User: The target is flagellar FliJ protein from Elstera.

Target sequence: MSKSLKPLIRFRKFELDQRRRELRALEDLAAEIDASIVALDQEVANERRLAANDLLLARFWPTYAEWAKGRREELVQNRLQIGEQILKAEDAVTEAYRELKKFEVAEANRLAREKAEMERKAQIRLDEIAQVAHLRKDA

Starting binder: DDIDEEIAALEALLAVIERAKDKIFKALEKLAKNGDDDDDAIDTLFDKYYAARDMAGGVRELISILRALAPPPPPNSPRAAARILRKLQR

A model of the two together, with the target as the first chain:
């Protein structure tokens, strides 16, 4: 009688769920950084327009523009680091899914073998009953 | 800076919680591989794992809030200068 794989399947489902949650959290963070870059670019465009249309305000543009360039570089570097983590998290999800499927298939095969064995034993018992009943008729 | 010190303390706490979470994960894996059928012990470990995950999530949220409270100020932009100039006209 083969040992059930249900405890391993329960653990692998749990593991897959955790890997999926981790990936989702990284994707959400990446979307937040992407939105921050878009918002910064829009702010920079607006500030450039103000500087182009007002001689008094134009004096503040070079310092602001240099700051905005640095801020944008920080956001891009953070986004690249998160992108690398997303790739690793995607691989972890794929591996957890493969492990889960491996044990699900093995458990399905184990149950099919158990069912076939139970059916064979039941047929043997039915054949024995019929044989006994036949012998009693001859008596 | 007091905010930076608080963030560093929360990051240290997060590392402790994450290590505890990893230990519980490995214990669950070990029990599964051994075919352990003590459902009460397994359920207790799942509960502890989920509590640790929730605590880590709460600490991460606090760190995010504190970082939002202390962003570096931008230099005076054209828009900021326009606000200052309007005030000086009074």
């Amino acid at each position: 009688m083969s040992k059930s794989l249900k405890p391993l399947i329960r653990f692998r489902k749990f593991e897959l769920d955790q890997r999926r949650r981790e990936l989702r959290a990284l994707e959400d963070l990446a979307a937040e950084i992407d939105a921050s870059i878009v918002a910064l670019d829009q702010e920079v465009a607006n500030e450039r327009r103000l500087a182009a249309n007002d001689l008094l305000l134009a004096r503040f543009w070079p310092t602001y523009a240099e700051w905005a360039k640095g801020r944008r570089e920080e956001l891009v570097q953070n986004r690249l680091q998160i992108g690398e983590q997303i790739l690793k998290a995607e691989d972890a999800v794929t591996e957890a899914y493969r492990e889960l499927k491996k044990f699900e298939v093995a458990e399905a095969n184990r149950l099919a073998r158990e069912k076939a064995e139970m059916e064979r034993k039941a047929q043997i018992r039915l054949d024995e009953i019929a044989q006994v009943a036949h012998l009693r008729k001859d008596a | 800076d007091d905010i930076d010190e608080e963030i560093a303390a929360l990051e240290a706490l997060l590392a402790v919680i994450e290590r505890a979470k990893d230990k519980i994960f490995k214990a669950l894996e070990k029990l599964a591989k051994n075919g352990d059928d003590d459902d009460d012990a397994i359920d207790t470990l799942f509960d502890k794992y989920y509590a640790a995950r929730d605590m880590a999530g709460g600490v991460r949220e606090l760190i995010s809030i504190l970082r939002a409270l202390a962003p570096p100020p931008p230099p005076n932009s054209p828009r900021a200068a326009a606000r200052i100039l309007r005030k000086l006209q009074r």

Reply: All structures and effects here are computed, not measured by experiment.

User: Is the R53F+R79H variant predicted to bind more strongly or more weakly than the starting design?

Reply: More weakly. Binder Arg53 hydrogen-bonds to target Gln18, which a phenylalanine side chain cannot do. Binder Arg79 bonds to target Glu47 through backbone, so histidine's effect is less clear. The variant has no reliable pose, and the start remains the parent sequence.

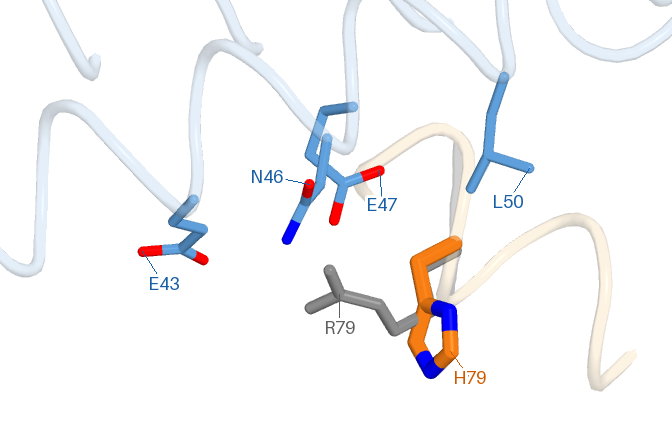
R79H near target Glu47 and Leu50, with the old side chain gray, the new one orange and target residues blue. Dashes in these pictures mark polar contacts in a single prediction; a bond that most other predictions lack is treated as absent in the text.

User: Would L28V+P74L be a predicted gain or loss for binding?

Reply: A large loss. In the parent, Leu28 rests against target Phe11 and Phe14, and Pro74 against target Trp67. Shorter valine may underfill that greasy patch while leucine loosens the loop, but the new contacts are uncertain.

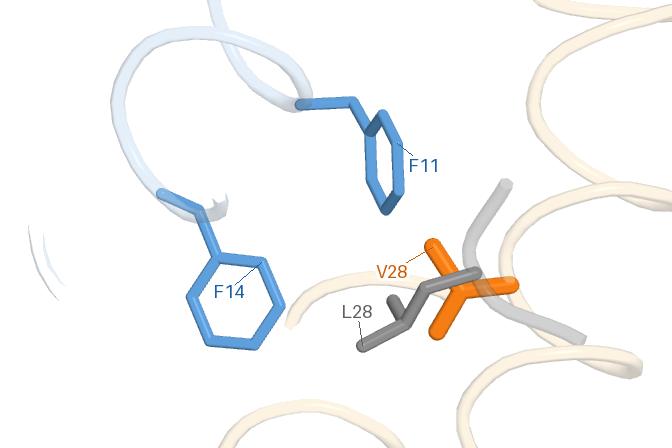
L28V overlaid on the parent pose, beside target Phe11 and Phe14.

User: Suppose someone swaps in D43A+P75L+S77N+P78E. Is that an expected upgrade?

Reply: No, a steep downgrade, with no dependable pose. Binder Asp43's salt bridge to target Arg10 is removed, and the Pro75, Ser77 and Pro78 contacts around target Tyr64 all change. Glutamate probably suits Pro78's site poorly, among the target's aromatic rings and acidic Glu47.

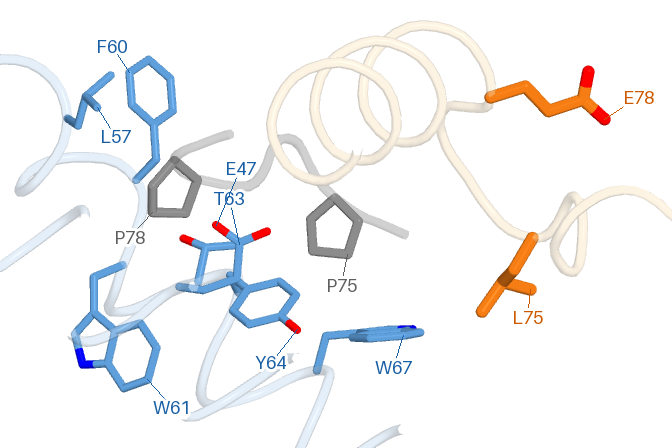
P78E and P75L overlaid on the parent pose, near target Phe60, Tyr64 and Trp67.

User: Is K33F+I42L+P78R modelled as stronger or weaker than the parent sequence?

Reply: Much weaker. Binder Lys33 touches target Leu8, while binder Ile42 only grazes target Arg10. The variant cannot be placed reliably, but Pro78 is again replaced by a charged residue, suggesting its aromatic niche prefers something compact and nonpolar.

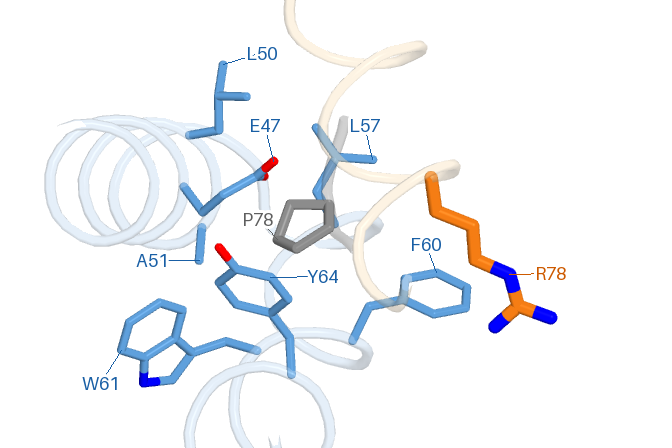
P78R overlaid on the parent pose, among target Glu47, Phe60, Trp61 and Tyr64.

User: Would E29L+A32R+R53E bring a computed gain or loss?

Reply: A heavy loss, leaving the pose unresolved. Leucine cannot keep binder Glu29's salt bridge with target Arg12, and arginine may crowd the spot where binder Ala32 meets target Leu8 and Phe11. The charge reversal at binder position 53 cannot be judged separately.

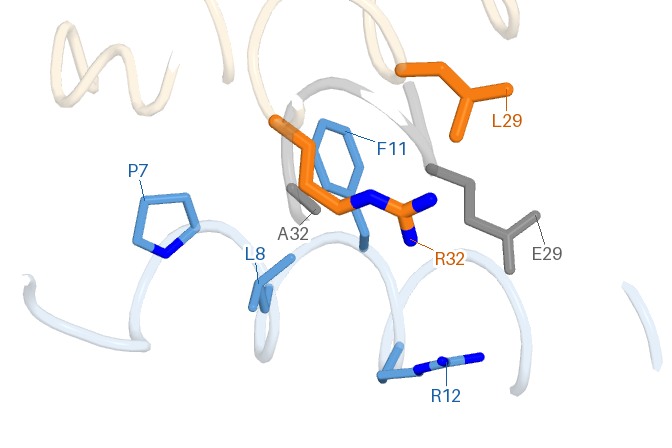
A32R and E29L beside target Leu8, Phe11 and Arg12.

User: Suppose we try R53E+P74A. Is that a predicted upgrade?

Reply: Yes, and it becomes the parent sequence. Binder Glu53 forms a salt bridge with target Arg21, replacing a like-charge pairing, and binder Tyr49 gains a hydrogen bond to target Gln18. Binder Ala74 still touches target Trp67, though binder Glu29 loses its bridge. The charge match plausibly helps, and the previous step's loss probably involved E29L or A32R.

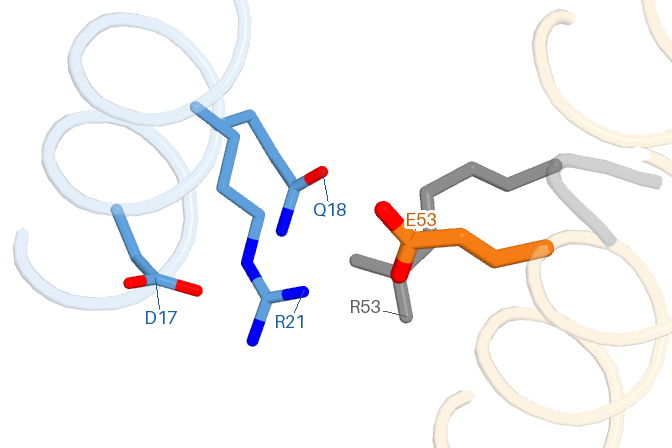
R53E beside target Asp17, Gln18 and Arg21.

User: Is D36H+E53Q+R79D expected to be stronger or weaker?

Reply: Stronger, so all three carry forward. Binder Gln53 trades the salt bridge for a hydrogen bond to target Gln18, still touching Arg21. The pose shifts: binder position 79 leaves target Glu47 for Thr63 and Trp67, bonding to the latter's backbone. Binder His36, like the aspartate, only brushes target Pro7. Several loop contacts disappear, so the gain has no obvious single source.

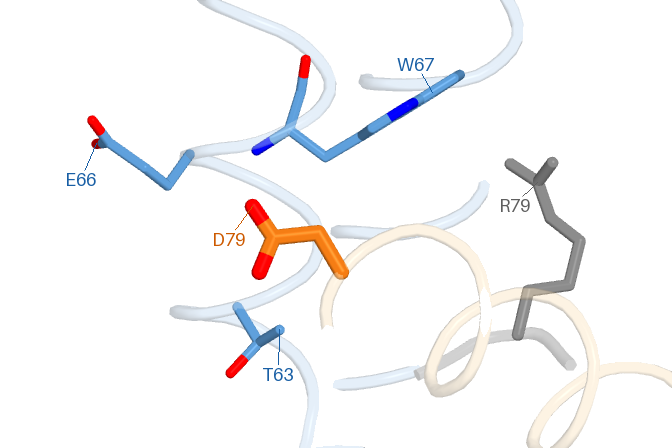
R79D near target Thr63, Glu66 and Trp67, with the old binder overlaid on the new pose.

User: Does the model make F46W+R86Y a gain or a loss?

Reply: A large loss, without a trustworthy pose. Binder Phe46 lies against target Arg10 and Phe14, where tryptophan may be too bulky. Tyrosine also cannot keep the salt bridge from binder Arg86 to target Glu47.

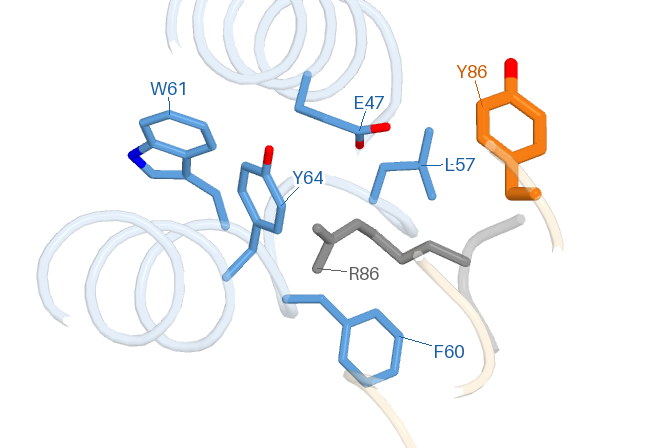
R86Y overlaid on the parent pose, near target Glu47, Leu57 and Tyr64.

User: Say F25I+D79G goes in. Would predicted binding improve?

Reply: No, it drops sharply. Binder Phe25 spans target Phe11, Phe14 and Glu15, a surface isoleucine may cover less well. Glycine strips away binder Asp79's side chain beside target Trp67 and could weaken the helix. Both explanations are tentative, since the pose is uncertain.

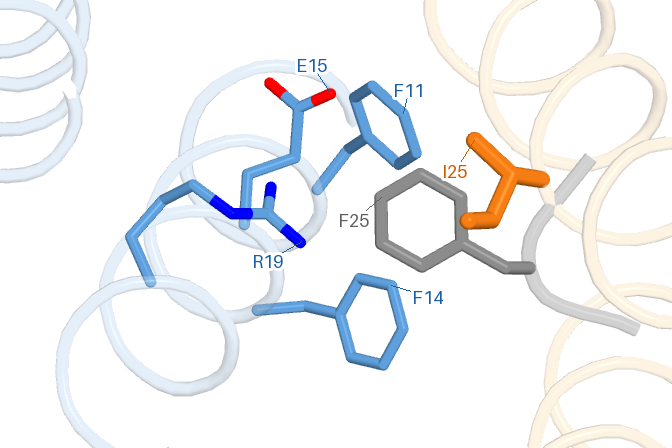
F25I beside target Phe11, Phe14 and Glu15.

User: Is A32G+K33M computed to bind more or less strongly?

Reply: Far less strongly, with no settled pose. Methionine removes binder Lys33's like charge near target Arg12, which sounds helpful. However, glycine deletes binder Ala32's methyl against target Leu8 and Phe11 and favors helices less, perhaps outweighing that relief.

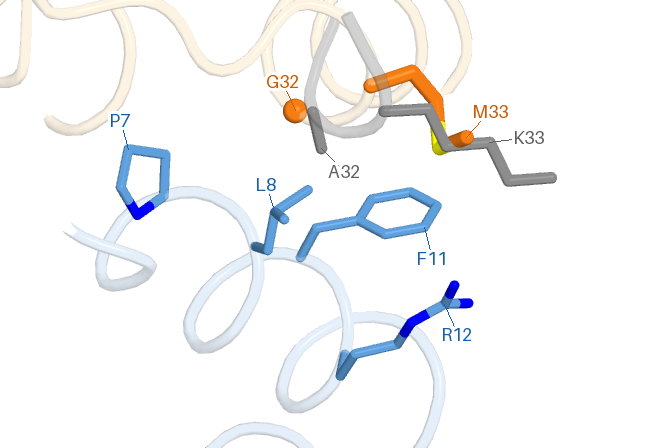
A32G and K33M near target Leu8, Phe11 and Arg12.

User: Would Y49E+R90E be an expected gain or loss?

Reply: A major loss. Binder Glu49 still touches target Phe14 but loses the tyrosine's contact and hydrogen bond with target Gln18. Binder position 90 gives up only a faint touch on target Leu50. The pose shifts and adds contacts elsewhere, apparently too little to replace the ring.

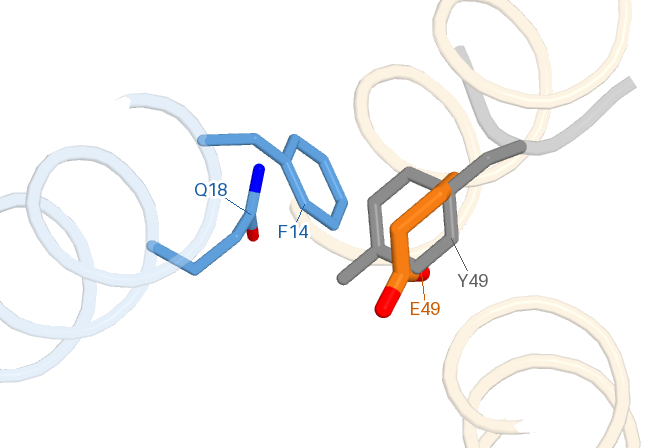
Y49E beside target Phe14 and Gln18.

User: Suppose someone introduces E29K+Q53R+R86G. Is that a modelled upgrade?

Reply: No, a severe downgrade, and the binder cannot be placed with confidence. Binder positions 29 and 53 turn positive near target Arg12 and Arg21, inviting repulsion. Glycine also erases binder Arg86's bridge to target Glu47 and its contacts with Leu57 and Tyr64.

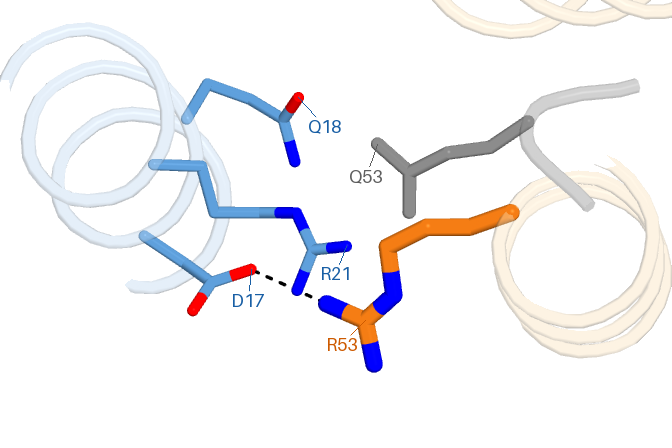
Q53R beside target Asp17, Gln18 and Arg21.

User: Is E29D+Q53L+A80I+R86K predicted to be stronger or weaker?

Reply: Much weaker. Leucine cannot reproduce binder Gln53's hydrogen bond to target Gln18. Binder Asp29 and Lys86 keep their charges but change reach and shape, while binder Ala80 has no steady contact to lose. Without a reliable pose, the cause stays open.

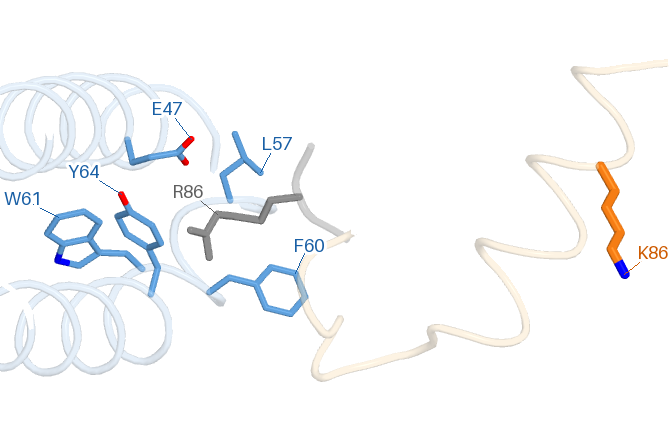
R86K overlaid on the parent pose, near target Glu47, Leu57 and Tyr64.

User: Would F46D+A82M+R90Q mean a computed gain or loss?

Reply: A big loss, with the pose undetermined. Aspartate might attract target Arg10, but it removes binder Phe46's ring from target Phe14. Methionine adds bulk where binder Ala82 meets target Phe60, and binder Arg90 is marginal to the interface.

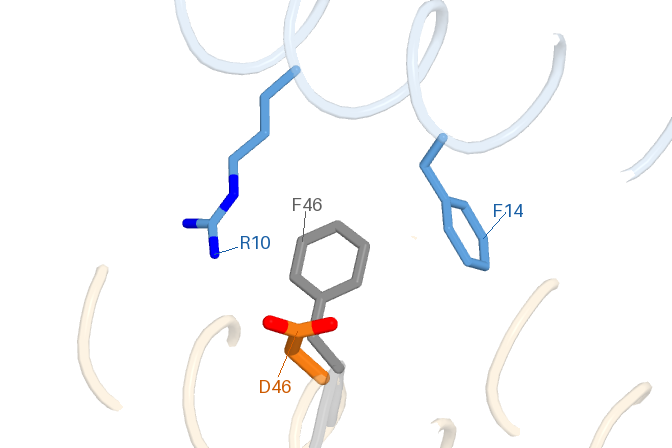
F46D overlaid on the parent pose, beside target Arg10 and Phe14.

User: Suppose we make F25H+D37M+F46I+Y49M. Is an upgrade expected?

Reply: No, a large downgrade. Binder His25 hydrogen-bonds to target Glu15 but leaves Phe11 and Phe14. Binder Ile46 keeps its position's partners, while binder Met49 loses target Gln18. In the shifted pose, binder Met37 reaches target Lys3, Pro7 and Leu8, which apparently cannot offset thinner coverage of the target's phenylalanines.

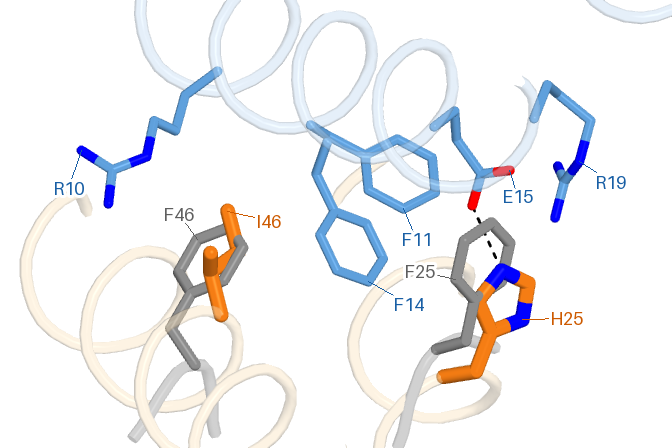
F25H and F46I near target Arg10, Phe11, Phe14 and Glu15.

User: Is F46Y+P71N+N76V+A82R modelled as stronger or weaker?

Reply: Stronger, making it the new parent sequence. Binder Tyr46 keeps a ring against target Arg10 and Phe14. Binder Val76 reaches target Phe60, where asparagine had no steady contact, and binder position 82 moves from Phe60 to target Leu50 and Leu57. Binder Asn71 stays off the interface. The shifted pose restores binder Glu29's salt bridge but loses binder Tyr49's hydrogen bond. Broader nonpolar contact may explain the gain, though no mutation is isolated.

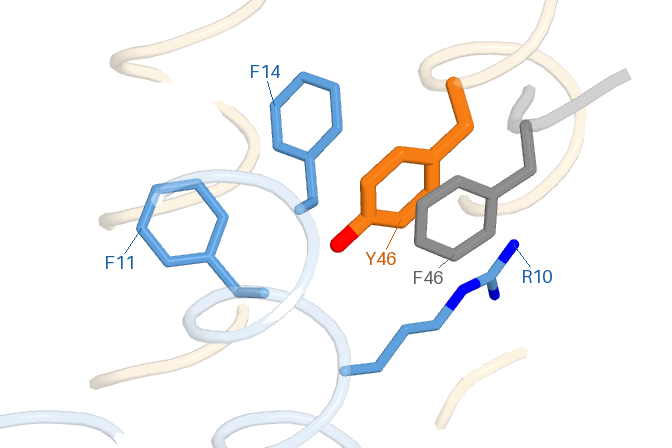
F46Y beside target Arg10, Phe11 and Phe14.

User: Would F25Y+L28E+Q53Y be a predicted gain or loss?

Reply: A large loss. Binder Tyr25 keeps its aromatic contacts and hydrogen-bonds to target Glu15. However, binder Glu28 puts charge against target Phe11 and Phe14, and binder Tyr53 only skims target Gln18 and Arg21, losing glutamine's hydrogen bonds to both. Those two changes are the likelier costs.

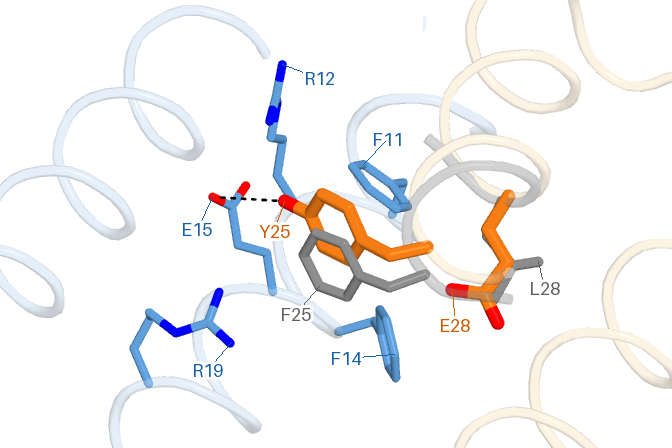
F25Y and L28E near target Phe11, Phe14 and Glu15.

User: Which design comes out best?

Reply: The one carrying D36H+F46Y+R53Q+P71N+P74A+N76V+R79D+A82R, predicted to bind far better than the start, with a confidently modelled interface.

Final sequence: DDIDEEIAALEALLAVIERAKDKIFKALEKLAKNGHDDDDAIDTLYDKYYAAQDMAGGVRELISILRALANPPAPVSPDAARRILRKLQR

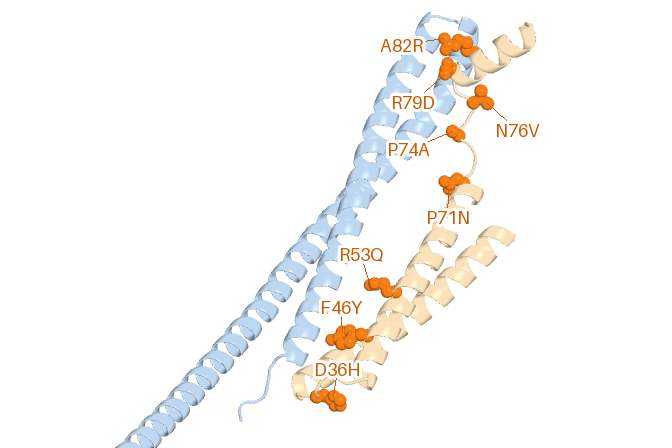
The final complex, with the target pale blue, the binder pale orange and side chains changed from the start as orange spheres.

User: What does this target want from a binder?

Reply: The predictions favor covering two aromatic patches, although every step combines mutations, so individual preferences are inferences. Around target Phe11 and Phe14, they favor binder Phe25, Leu28 and small Ala32, with phenylalanine or tyrosine at 46 and tyrosines at 49 and 50. At the polar rim, binder Glu29 pairs with target Arg12, binder Asp38 and Asp43 with target Arg10, and binder Gln53 with target Gln18 and Arg21.

Around target Phe60, Trp61, Tyr64 and Trp67, they favor compact residues at binder positions 74 to 78, including Val76 and Pro78. Binder Ser77 bonds to target Glu47, and binder Arg82 lies along target Leu50 and Leu57.

The predictions disfavor charges in the aromatic patches, glycine in contacting helices, added positive charge near the target's arginines, and greasy or bulky rings and chains at binder position 53.